# Substitutions in a minibinder directed at a Sedimenticola tautomerase family protein

The binder covers a surface made mostly of loops on a tautomerase family protein from Sedimenticola. This surface includes the target's amino terminus, an acidic loop, and stretches that mix hydrophobic and basic side chains. All structures and binding outcomes described here are computed, and none is measured.

Target sequence: MPIVTITLRAGRPASEIRAIMDAVHNATVNAFDVPETSRNQRLVEIAPEYLFYPQGRSEDFLTVEIASFPGRPPEQKAALFQQITTNLQQAADIAPGDVMILIHEPPKQNWGINGRPASQHKPRA

Starting binder, 92 residues: SDEYDENGNLTPEELERRLKIKRDWSEKQLKKYEEFVKSGKAPEEVKKETKELKEMYEEILKENPYDLLAYVILEYILEDFTNYLWQNYWNQ

Modelled complex:
């Protein structure tokens, strides 16, 4: 189940922040076929004086970082990029050029879940 | 709020709603594995793993049917196996 971090410029109202977080979550559920109840998100607001964005972007620039188990097919990742971008444009009028997405795929032994590495396949009581 | 009672616990209605979503999702994954096994294309280790995962799910239903964390742990295991199947059999 992915861990999602959204980083953006501070100053948006809370209702818009929730819409942005919902947009990214719904895209992840749909593209990665993960349970909708498995929401592991945080949003990080950066004061404008500490945020530089790439040339050709606006103050709406944001990054979405996603830590996910390895092995997902490229077409699922491509679908995720497209759905995040579409959902953010619909929810908050964020231009596609202002969305940058990174997927991290740490090996399953580097995931600590309930005090144990996720590399275990065997059932535990 | 409507999700929580005065003691900070999930209401029975919200708990049942979350349990249904978790059970439906787990059953959906197990059905995909069973269909791959029935296709005749699955090797013996996939058949064995599918059987074990079904048994884990049935054990939760029998012993821990209302424990959301038990379903969450199973969901990680199912996600990993789904990715394994995509990487080795379903990406072709």
């Amino acid at each position: 189940m992915p861990i999602v971090t959204i980083t953006l410029r501070a100053g948006r109202p809370a209702s818009e922040i929730r819409a942005i977080m919902d947009a990214v979550h719904n895209a992840t559920v749909n593209a990665f076929d993960v349970p909708e109840t498995s929401r592991n998100q945080r949003l990080v607001e950066i004061a404008p004086e500490y945020l530089f964005y790439p040339q050709g972007r606006s103050e709406d620039f944001l990054t979405v970082e996603i830590a996910s188990f390895p092995g997902r097919p490229p077409e699922q990742k491509a679908a995720l990029f497209q759905q995040i971008t579409t959902n953010l444009q619909q929810a908050a009028d964020i231009a596609p050029g202002d969305v940058m997405i990174l997927i991290h795929e740490p090996p399953k032994q580097n995931w600590g879940i309930n005090g144990r590495p996720a590399s275990q396949h065997k059932p535990r009581a | 709020s409507d999700e929580y009672d005065e003691n900070g616990n999930l209401t029975p209605e919200e708990l049942e709603r979350r349990l249904k979503i978790k059970r439906d999702w787990s059953e959906k994954q197990l059905k995909k594995y069973e269909e791959f096994v029935k296709s005749g294309k699955a090797p013996e280790e996939v058949k064995k793993e599918t059987k074990e995962l079904k048994e884990m799910y049935e054990e939760i239903l029998k012993e821990n049917p209302y424990d959301l964390l038990a379903y969450v742990i199973l969901e990680y295991i199912l996600e990993d196996f789904t990715n394994y199947l995509w990487q080795n059999y379903w990406n072709q």

The binder's first helix lies along target residues Asp33 to Thr37, and its second reaches target Pro123. Its third crosses target Met1, Phe69 to Pro73, Lys108 and Ile113. Each candidate carries substitutions in the binder and is compared with the reference, the best design up to that point.

## Glutamine 29 to histidine, glutamate 75 to tyrosine, asparagine 83 to tyrosine

Binder Gln29 grazes target Asp33, Glu75 hydrogen-bonds to target Ser38, and Asn83 bonds to the target's Pro70 backbone. Given these substitutions, the model expects greatly diminished binding. No reliable pose emerges, perhaps because two bulky rings displace polar contacts.

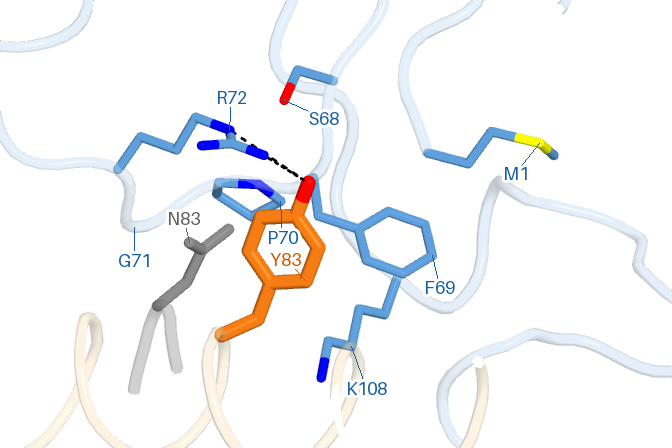
Binder asparagine 83 to tyrosine near target Phe69 to Arg72, with the old side chain gray, the new one orange and target residues blue. Only one of the repeated predictions is pictured each time, with dashes for its possible hydrogen bonds; only those that persist from model to model count as bonds in the text.

## Isoleucine 21 to glutamate, tryptophan 25 to tyrosine, tyrosine 76 to isoleucine

Binder Ile21 and Trp25 cover the target's acidic loop, while Tyr76 rests against target Met1, Phe69 and Ile113. Predicted affinity is flagged sharply down. The complex is uncertain, and either smaller aromatic coverage or an acid beside target Glu36 could be responsible.

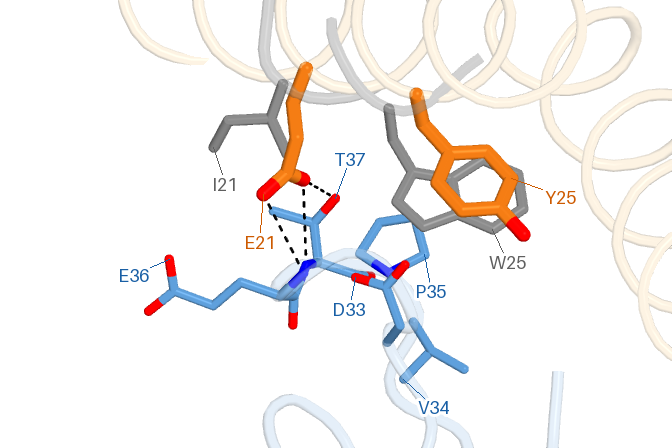
Binder isoleucine 21 to glutamate and tryptophan 25 to tyrosine, beside target Asp33 to Thr37.

## Lysine 28 to methionine, methionine 56 to serine, glutamate 79 to leucine

Binder Lys28 pairs with target Asp33, and Met56 touches target Pro123. Binder Glu79 pairs with target Arg72 and bonds to the Met1 backbone. Where these substitutions are made, modelled affinity falls steeply. No dependable pose remains, plausibly because two salt bridges disappear together.

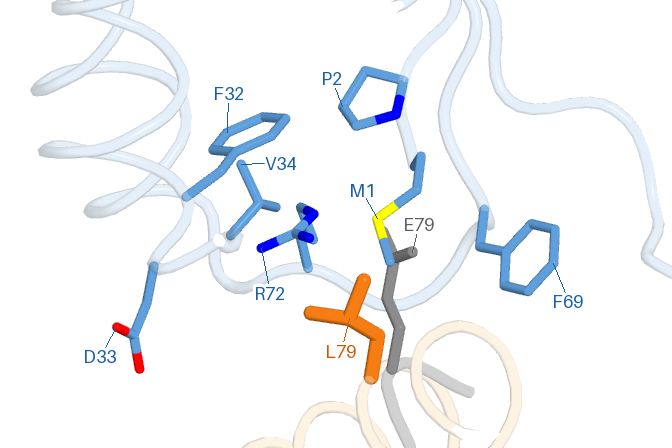
Binder glutamate 79 to leucine, near target Met1, Phe69 and Arg72.

## Lysine 28 to methionine, aspartate 80 to arginine, asparagine 83 to arginine

Binder Lys28 and Asp80 form salt bridges with target Asp33 and Lys108, respectively, and Asn83 bonds to target Pro70. Under this variant, interaction is predicted to be strongly disfavoured. The binder's placement is unresolved, but target Lys108 and Arg72 would probably repel the added arginines.

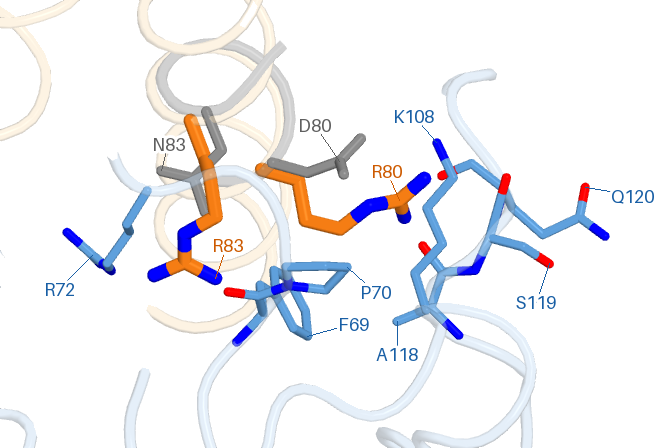
Binder aspartate 80 and asparagine 83 to arginine, laid onto the reference pose near target Arg72 and Lys108.

## Glutamine 29 to serine, methionine 56 to tyrosine, tryptophan 86 to isoleucine

Binder Gln29 brushes target Asp33, while Met56 and Trp86 lie against target Pro123 and Pro73. With these substitutions, predicted binding weakens. Both prolines stay covered and binder Arg17 gains a salt bridge to target Glu36, but Ser29 makes no lasting contact. Binder Asn83 also loses its backbone bond, which may contribute.

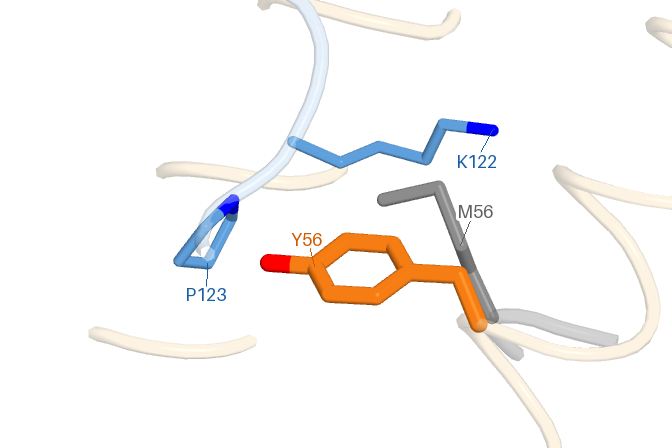
Binder methionine 56 to tyrosine, beside target Lys122 and Pro123.

## Lysine 22 to glutamate

Binder Lys22, in the first helix, hydrogen-bonds to target Thr37. Given glutamate here, the model expects improved binding, and this candidate becomes the reference. The bond persists, and binder Arg17 pairs with target Glu36. That pair also appears in the preceding, weaker candidate, so the benefit may instead come from relieving positive charge in a basic stretch of the binder's helix.

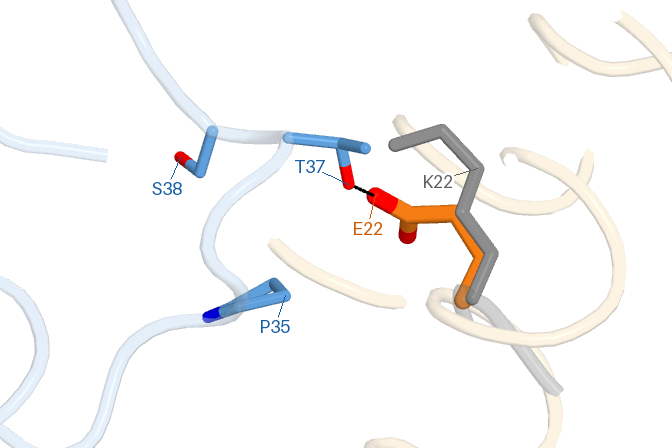
Binder lysine 22 to glutamate, near target Pro35, Thr37 and Ser38.

## Lysine 48 to glutamate, valine 72 to glycine, tyrosine 76 to aspartate

Binder Lys48 touches target Ala125, Val72 has no stable partner, and Tyr76 covers target Met1, Phe69 and Ile113. Predicted affinity is flagged down. Binder Glu48 loses its contact, while Asp76 bonds to the target's Met1 backbone and still meets Phe69 and Ile113. A small acid probably suits these hydrophobic neighbours poorly, and glycine may loosen the helix.

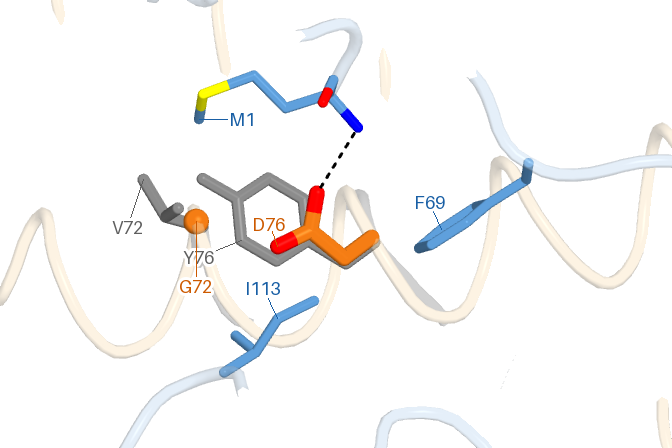
Binder tyrosine 76 to aspartate and valine 72 to glycine, with target Met1, Phe69 and Ile113.

## Isoleucine 21 to tyrosine, glutamate 52 to valine, glutamate 75 to valine

Binder Ile21 meets target Glu36 and Thr37, Glu52 skims target Lys122 and Ala125, and Glu75 bonds to target Ser38. Where these substitutions are made, computed affinity drops markedly. There is no trustworthy pose. Valine cannot supply the side-chain hydrogen bond, and tyrosine may crowd the loop.

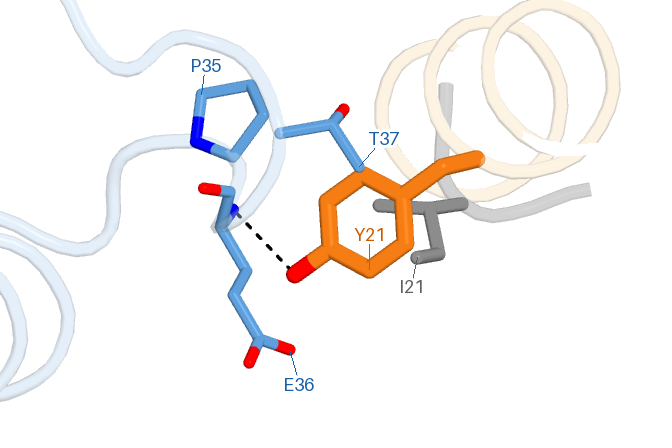
Binder isoleucine 21 to tyrosine, beside target Pro35 to Thr37.

## Arginine 18 to histidine

Binder Arg18 leans on target Thr37. Under this variant, predicted interaction is essentially unaffected, and the reference stays. Histidine keeps the contact, although binder Glu22 loses its bond to the same threonine. Neither arginine's length nor that bond seems essential.

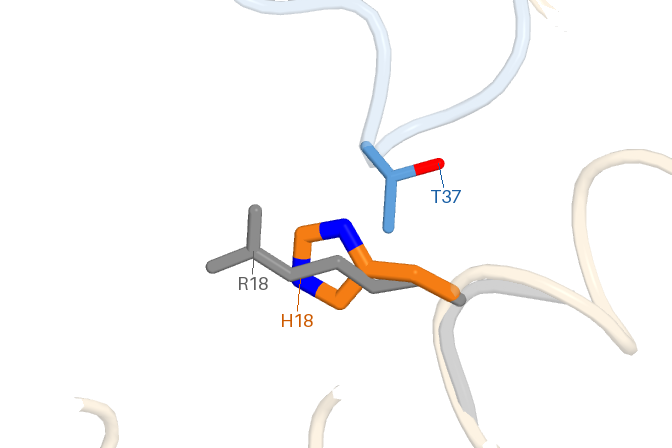
Binder arginine 18 to histidine, beside target Thr37.

## Glutamate 22 to methionine, glutamate 52 to leucine, glutamate 79 to tyrosine

Binder Glu22 bonds to target Thr37, Glu52 lightly touches the target's tail, and Glu79 engages target Met1 and Arg72. With these substitutions, modelled binding holds steady, and none is retained. Binder Met22 only brushes target Thr37, and Leu52 meets target Pro123. Binder Tyr79 contacts target Met1, Val34, Phe69 and Arg72 and bonds to Ser68. These gains may offset the lost salt bridge and binder Glu75's lost bond to target Ser38.

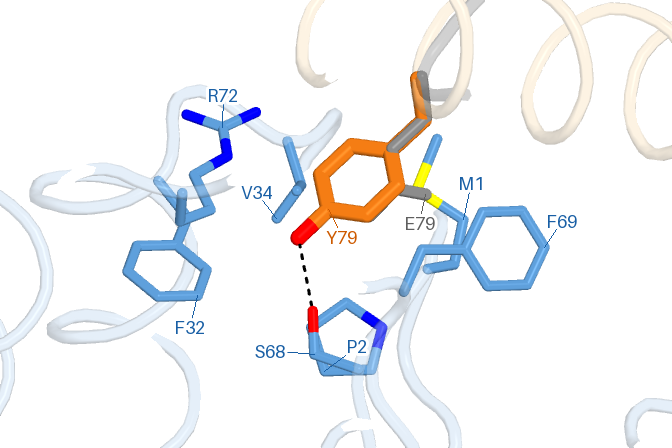
Binder glutamate 79 to tyrosine, among target Met1, Val34, Ser68, Phe69 and Arg72.

## Tyrosine 76 to proline

Binder Tyr76, in the third helix, covers target Met1, Phe69 and Ile113. Given proline, the model expects diminished binding. The same neighbours remain in contact, but proline offers less surface and lacks the backbone amide hydrogen that helices use. Either could explain the decline.

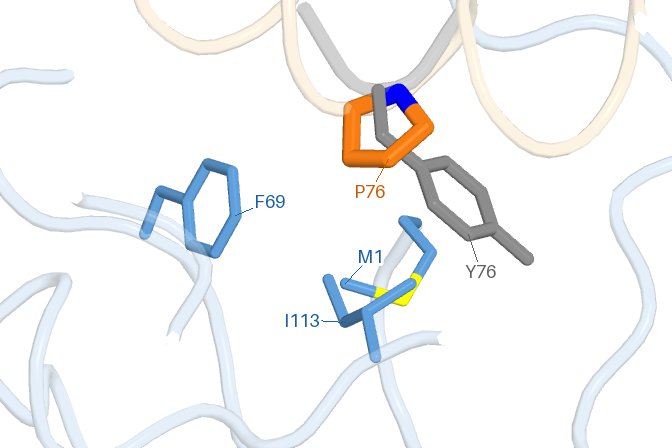
Binder tyrosine 76 to proline, against target Met1, Phe69 and Ile113.

## Arginine 17 to lysine, lysine 28 to arginine, tyrosine 84 to phenylalanine

Binder Arg17 and Lys28 pair with target Glu36 and Asp33, respectively, and Tyr84 touches target Arg124. Predicted affinity is flagged roughly flat, leaving the reference in place. Binder Lys17 and Phe84 disengage, and Arg28 only grazes target Asp33, suggesting that these contacts contribute little.

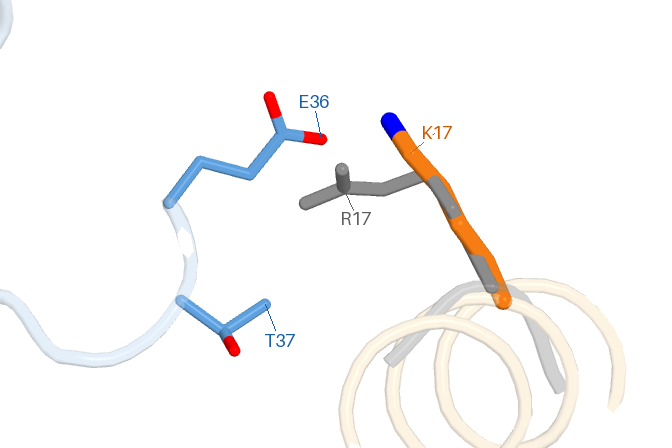
Binder arginine 17 to lysine, near target Glu36 and Thr37.

## Arginine 18 to histidine, arginine 23 to alanine, threonine 50 to valine

Of these binder residues, only Arg18 has a consistent partner, target Thr37. Where these substitutions are made, predicted affinity climbs, and all three enter the reference. Binder His18 keeps its contact, while Ala23 and Val50 have none, so the contacts do not explain the gain. Because histidine alone is neutral, the other two may help, perhaps through the binder's own fold.

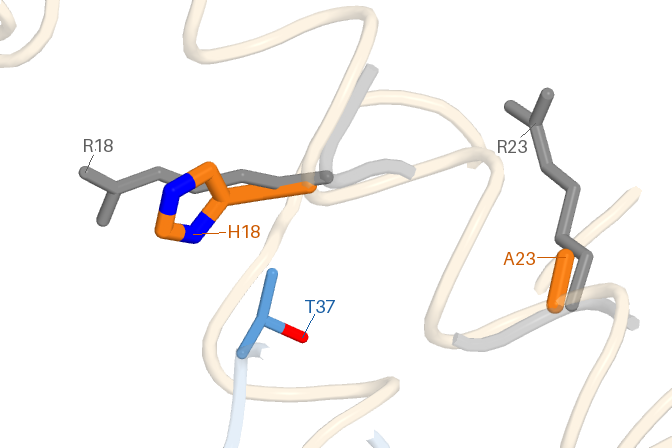
Binder arginine 18 to histidine and arginine 23 to alanine, with target Thr37.

## Lysine 28 to arginine, leucine 69 to aspartate, glutamine 92 to threonine

Binder Lys28 pairs with target Asp33, Leu69 skims target Asn114, and terminal Gln92 has no regular partner. Under this variant, interaction is predicted to be favoured, and it becomes the reference. Binder Arg28 merely brushes target Asp33, while Asp69 and Thr92 make no lasting contact. Elsewhere, binder Glu49 pairs with target Arg124, Ile73 meets target His121, and Glu22 trades its hydrogen bond for contact with target Pro35. A better seating may be responsible, though no single substitution can be credited.

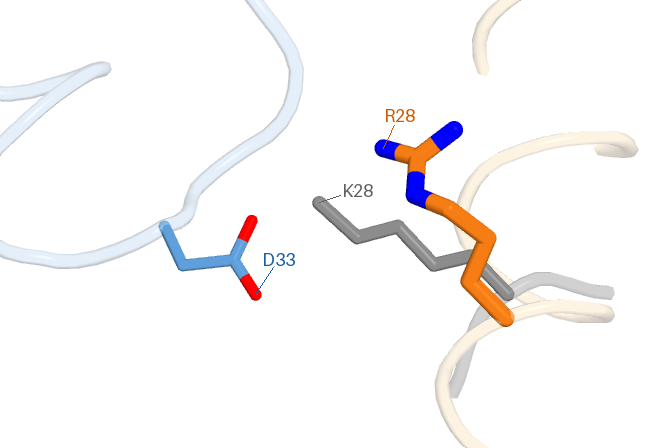
Binder lysine 28 to arginine, beside target Asp33.

## Glutamate 79 to tryptophan

Binder Glu79 bonds to the target's Met1 backbone, touches Phe69 and pairs with Arg72. With tryptophan, predicted binding weakens. The ring reaches target Met1, Pro2, Ser68, Phe69 and Trp111, but both polar links vanish and binder Trp25 leaves target Val34. Unlike the earlier tyrosine, it forms no replacement hydrogen bond itself, so its added bulk apparently fails to compensate.

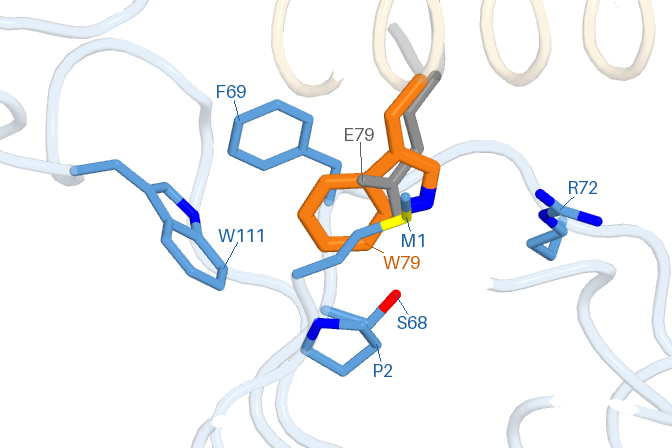
Binder glutamate 79 to tryptophan, among target Met1, Pro2, Phe69, Arg72 and Trp111.

## Tryptophan 25 to phenylalanine, leucine 53 to glutamine, asparagine 83 to tryptophan

Binder Trp25 and Asn83 bond to the target backbone at Asp33 and Pro70, respectively, while Leu53 grazes target Lys122. Given these substitutions, the model expects much poorer binding. No convincing pose results. Phenylalanine lacks tryptophan's hydrogen-bond donor, and a large ring at position 83 may not fit.

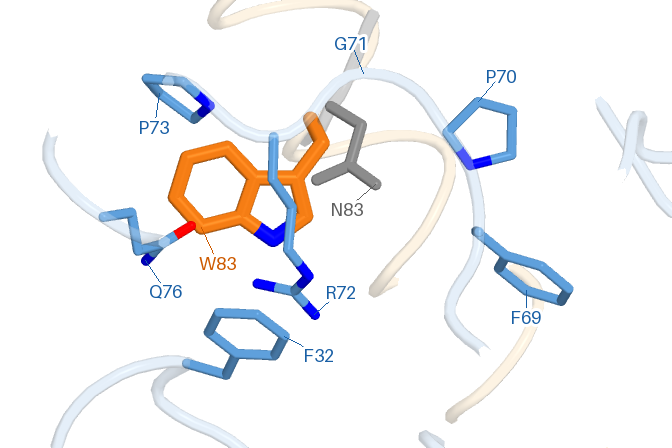
Binder asparagine 83 to tryptophan, beside target Phe69 to Pro73.

## Glutamate 49 to lysine, methionine 56 to leucine, glutamate 75 to arginine

Binder Glu49 pairs with target Arg124, Met56 touches target Lys122, and Glu75 bonds to target Ser38. Predicted affinity is flagged down. Binder Arg75 keeps that bond, but Lys49 and Leu56 shift toward target Pro123, and Ile73 leaves target His121. Reversing a charge beside the target's basic tail is a plausible cause.

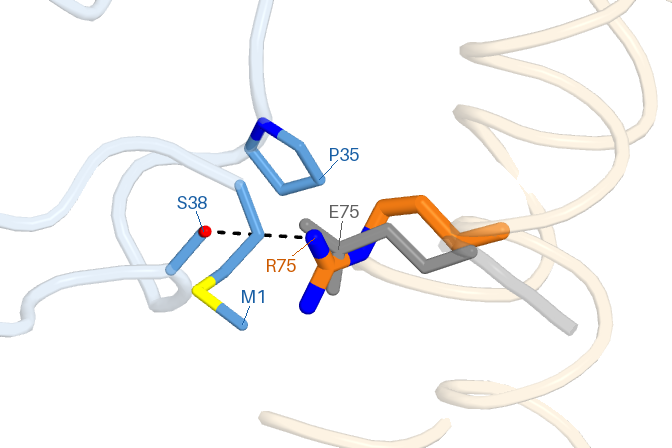
Binder glutamate 75 to arginine, near target Met1, Pro35 and Ser38.

## Glutamate 49 to tryptophan, glutamate 52 to proline, glutamate 79 to glutamine

These binder glutamates pair with target Arg124, Lys122 and Arg72, respectively. Where all three are replaced, modelled affinity slips. Binder Trp49 and Pro52 settle against target Pro123, and Gln79 hydrogen-bonds to target Met1 and Arg72. These contacts probably cannot make up for the lost charge pairs, and proline may distort the second helix.

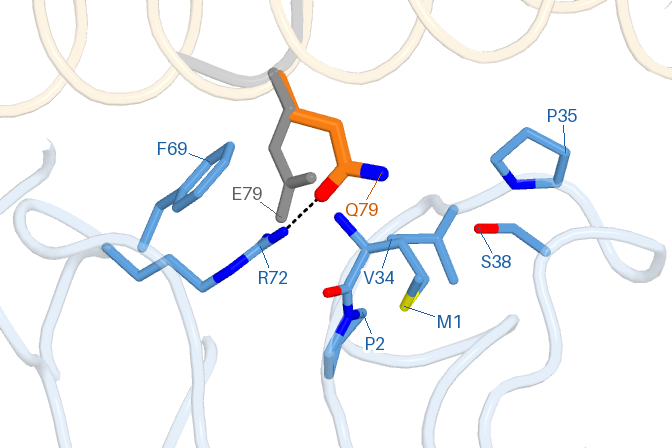
Binder glutamate 79 to glutamine, near target Met1, Phe69 and Arg72.

## Arginine 28 to aspartate, glutamate 75 to lysine, tyrosine 76 to proline

Binder Arg28 brushes target Asp33, Glu75 bonds to target Ser38, and Tyr76 covers target Met1, Phe69 and Ile113. Under this variant, interaction is predicted to be strongly disfavoured. Binder Lys75 keeps the bond, but Pro76 loses target Met1, and Asp28 sits close to target Asp33. Repulsion between the acids probably compounds the cost of proline.

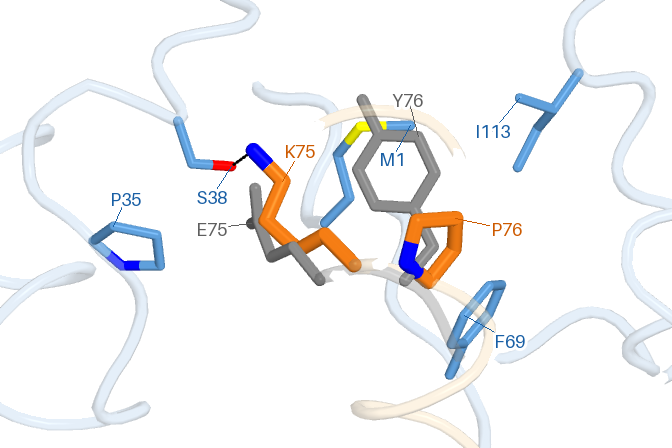
Binder tyrosine 76 to proline and glutamate 75 to lysine, with target Met1, Ser38, Phe69 and Ile113.

## The resulting design and the target's preferences

The best design carries His18, Glu22, Ala23, Arg28, Val50, Asp69 and Thr92. It is predicted to bind far better than the start, with a confidently modelled interface.

Final binder: SDEYDENGNLTPEELERHLKIEADWSERQLKKYEEFVKSGKAPEEVKKEVKELKEMYEEILKENPYDLDAYVILEYILEDFTNYLWQNYWNT

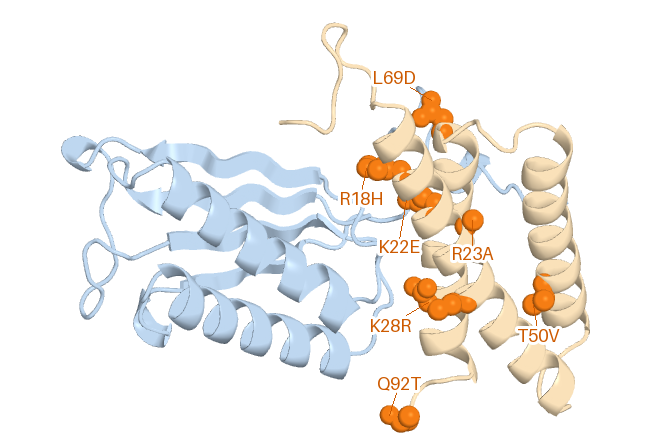
The final complex, with the target pale blue, the binder pale orange and side chains that differ from the start as orange spheres.

Along the target's acidic loop, the predictions favour a compact hydrophobic residue at binder position 21, tryptophan at 25 and basic residues facing target Asp33. On the third helix, they favour binder Tyr76 over target Met1, Phe69 and Ile113, with Glu75 and Asn83 supplying hydrogen bonds and Trp86 covering target Pro73. Acids at binder positions 79, 80, 49 and 52 complement target Arg72, Lys108, Arg124 and Lys122, although a candidate with Tyr79 and Leu52 is tolerated.

The predictions argue against proline at binder position 76, tryptophan at 79, bulky residues at 83, and like charges facing across the interface. Many of these preferences rest on grouped substitutions and remain tentative. All the retained substitutions leave the central contact residues intact and alter the rim or positions outside the interface.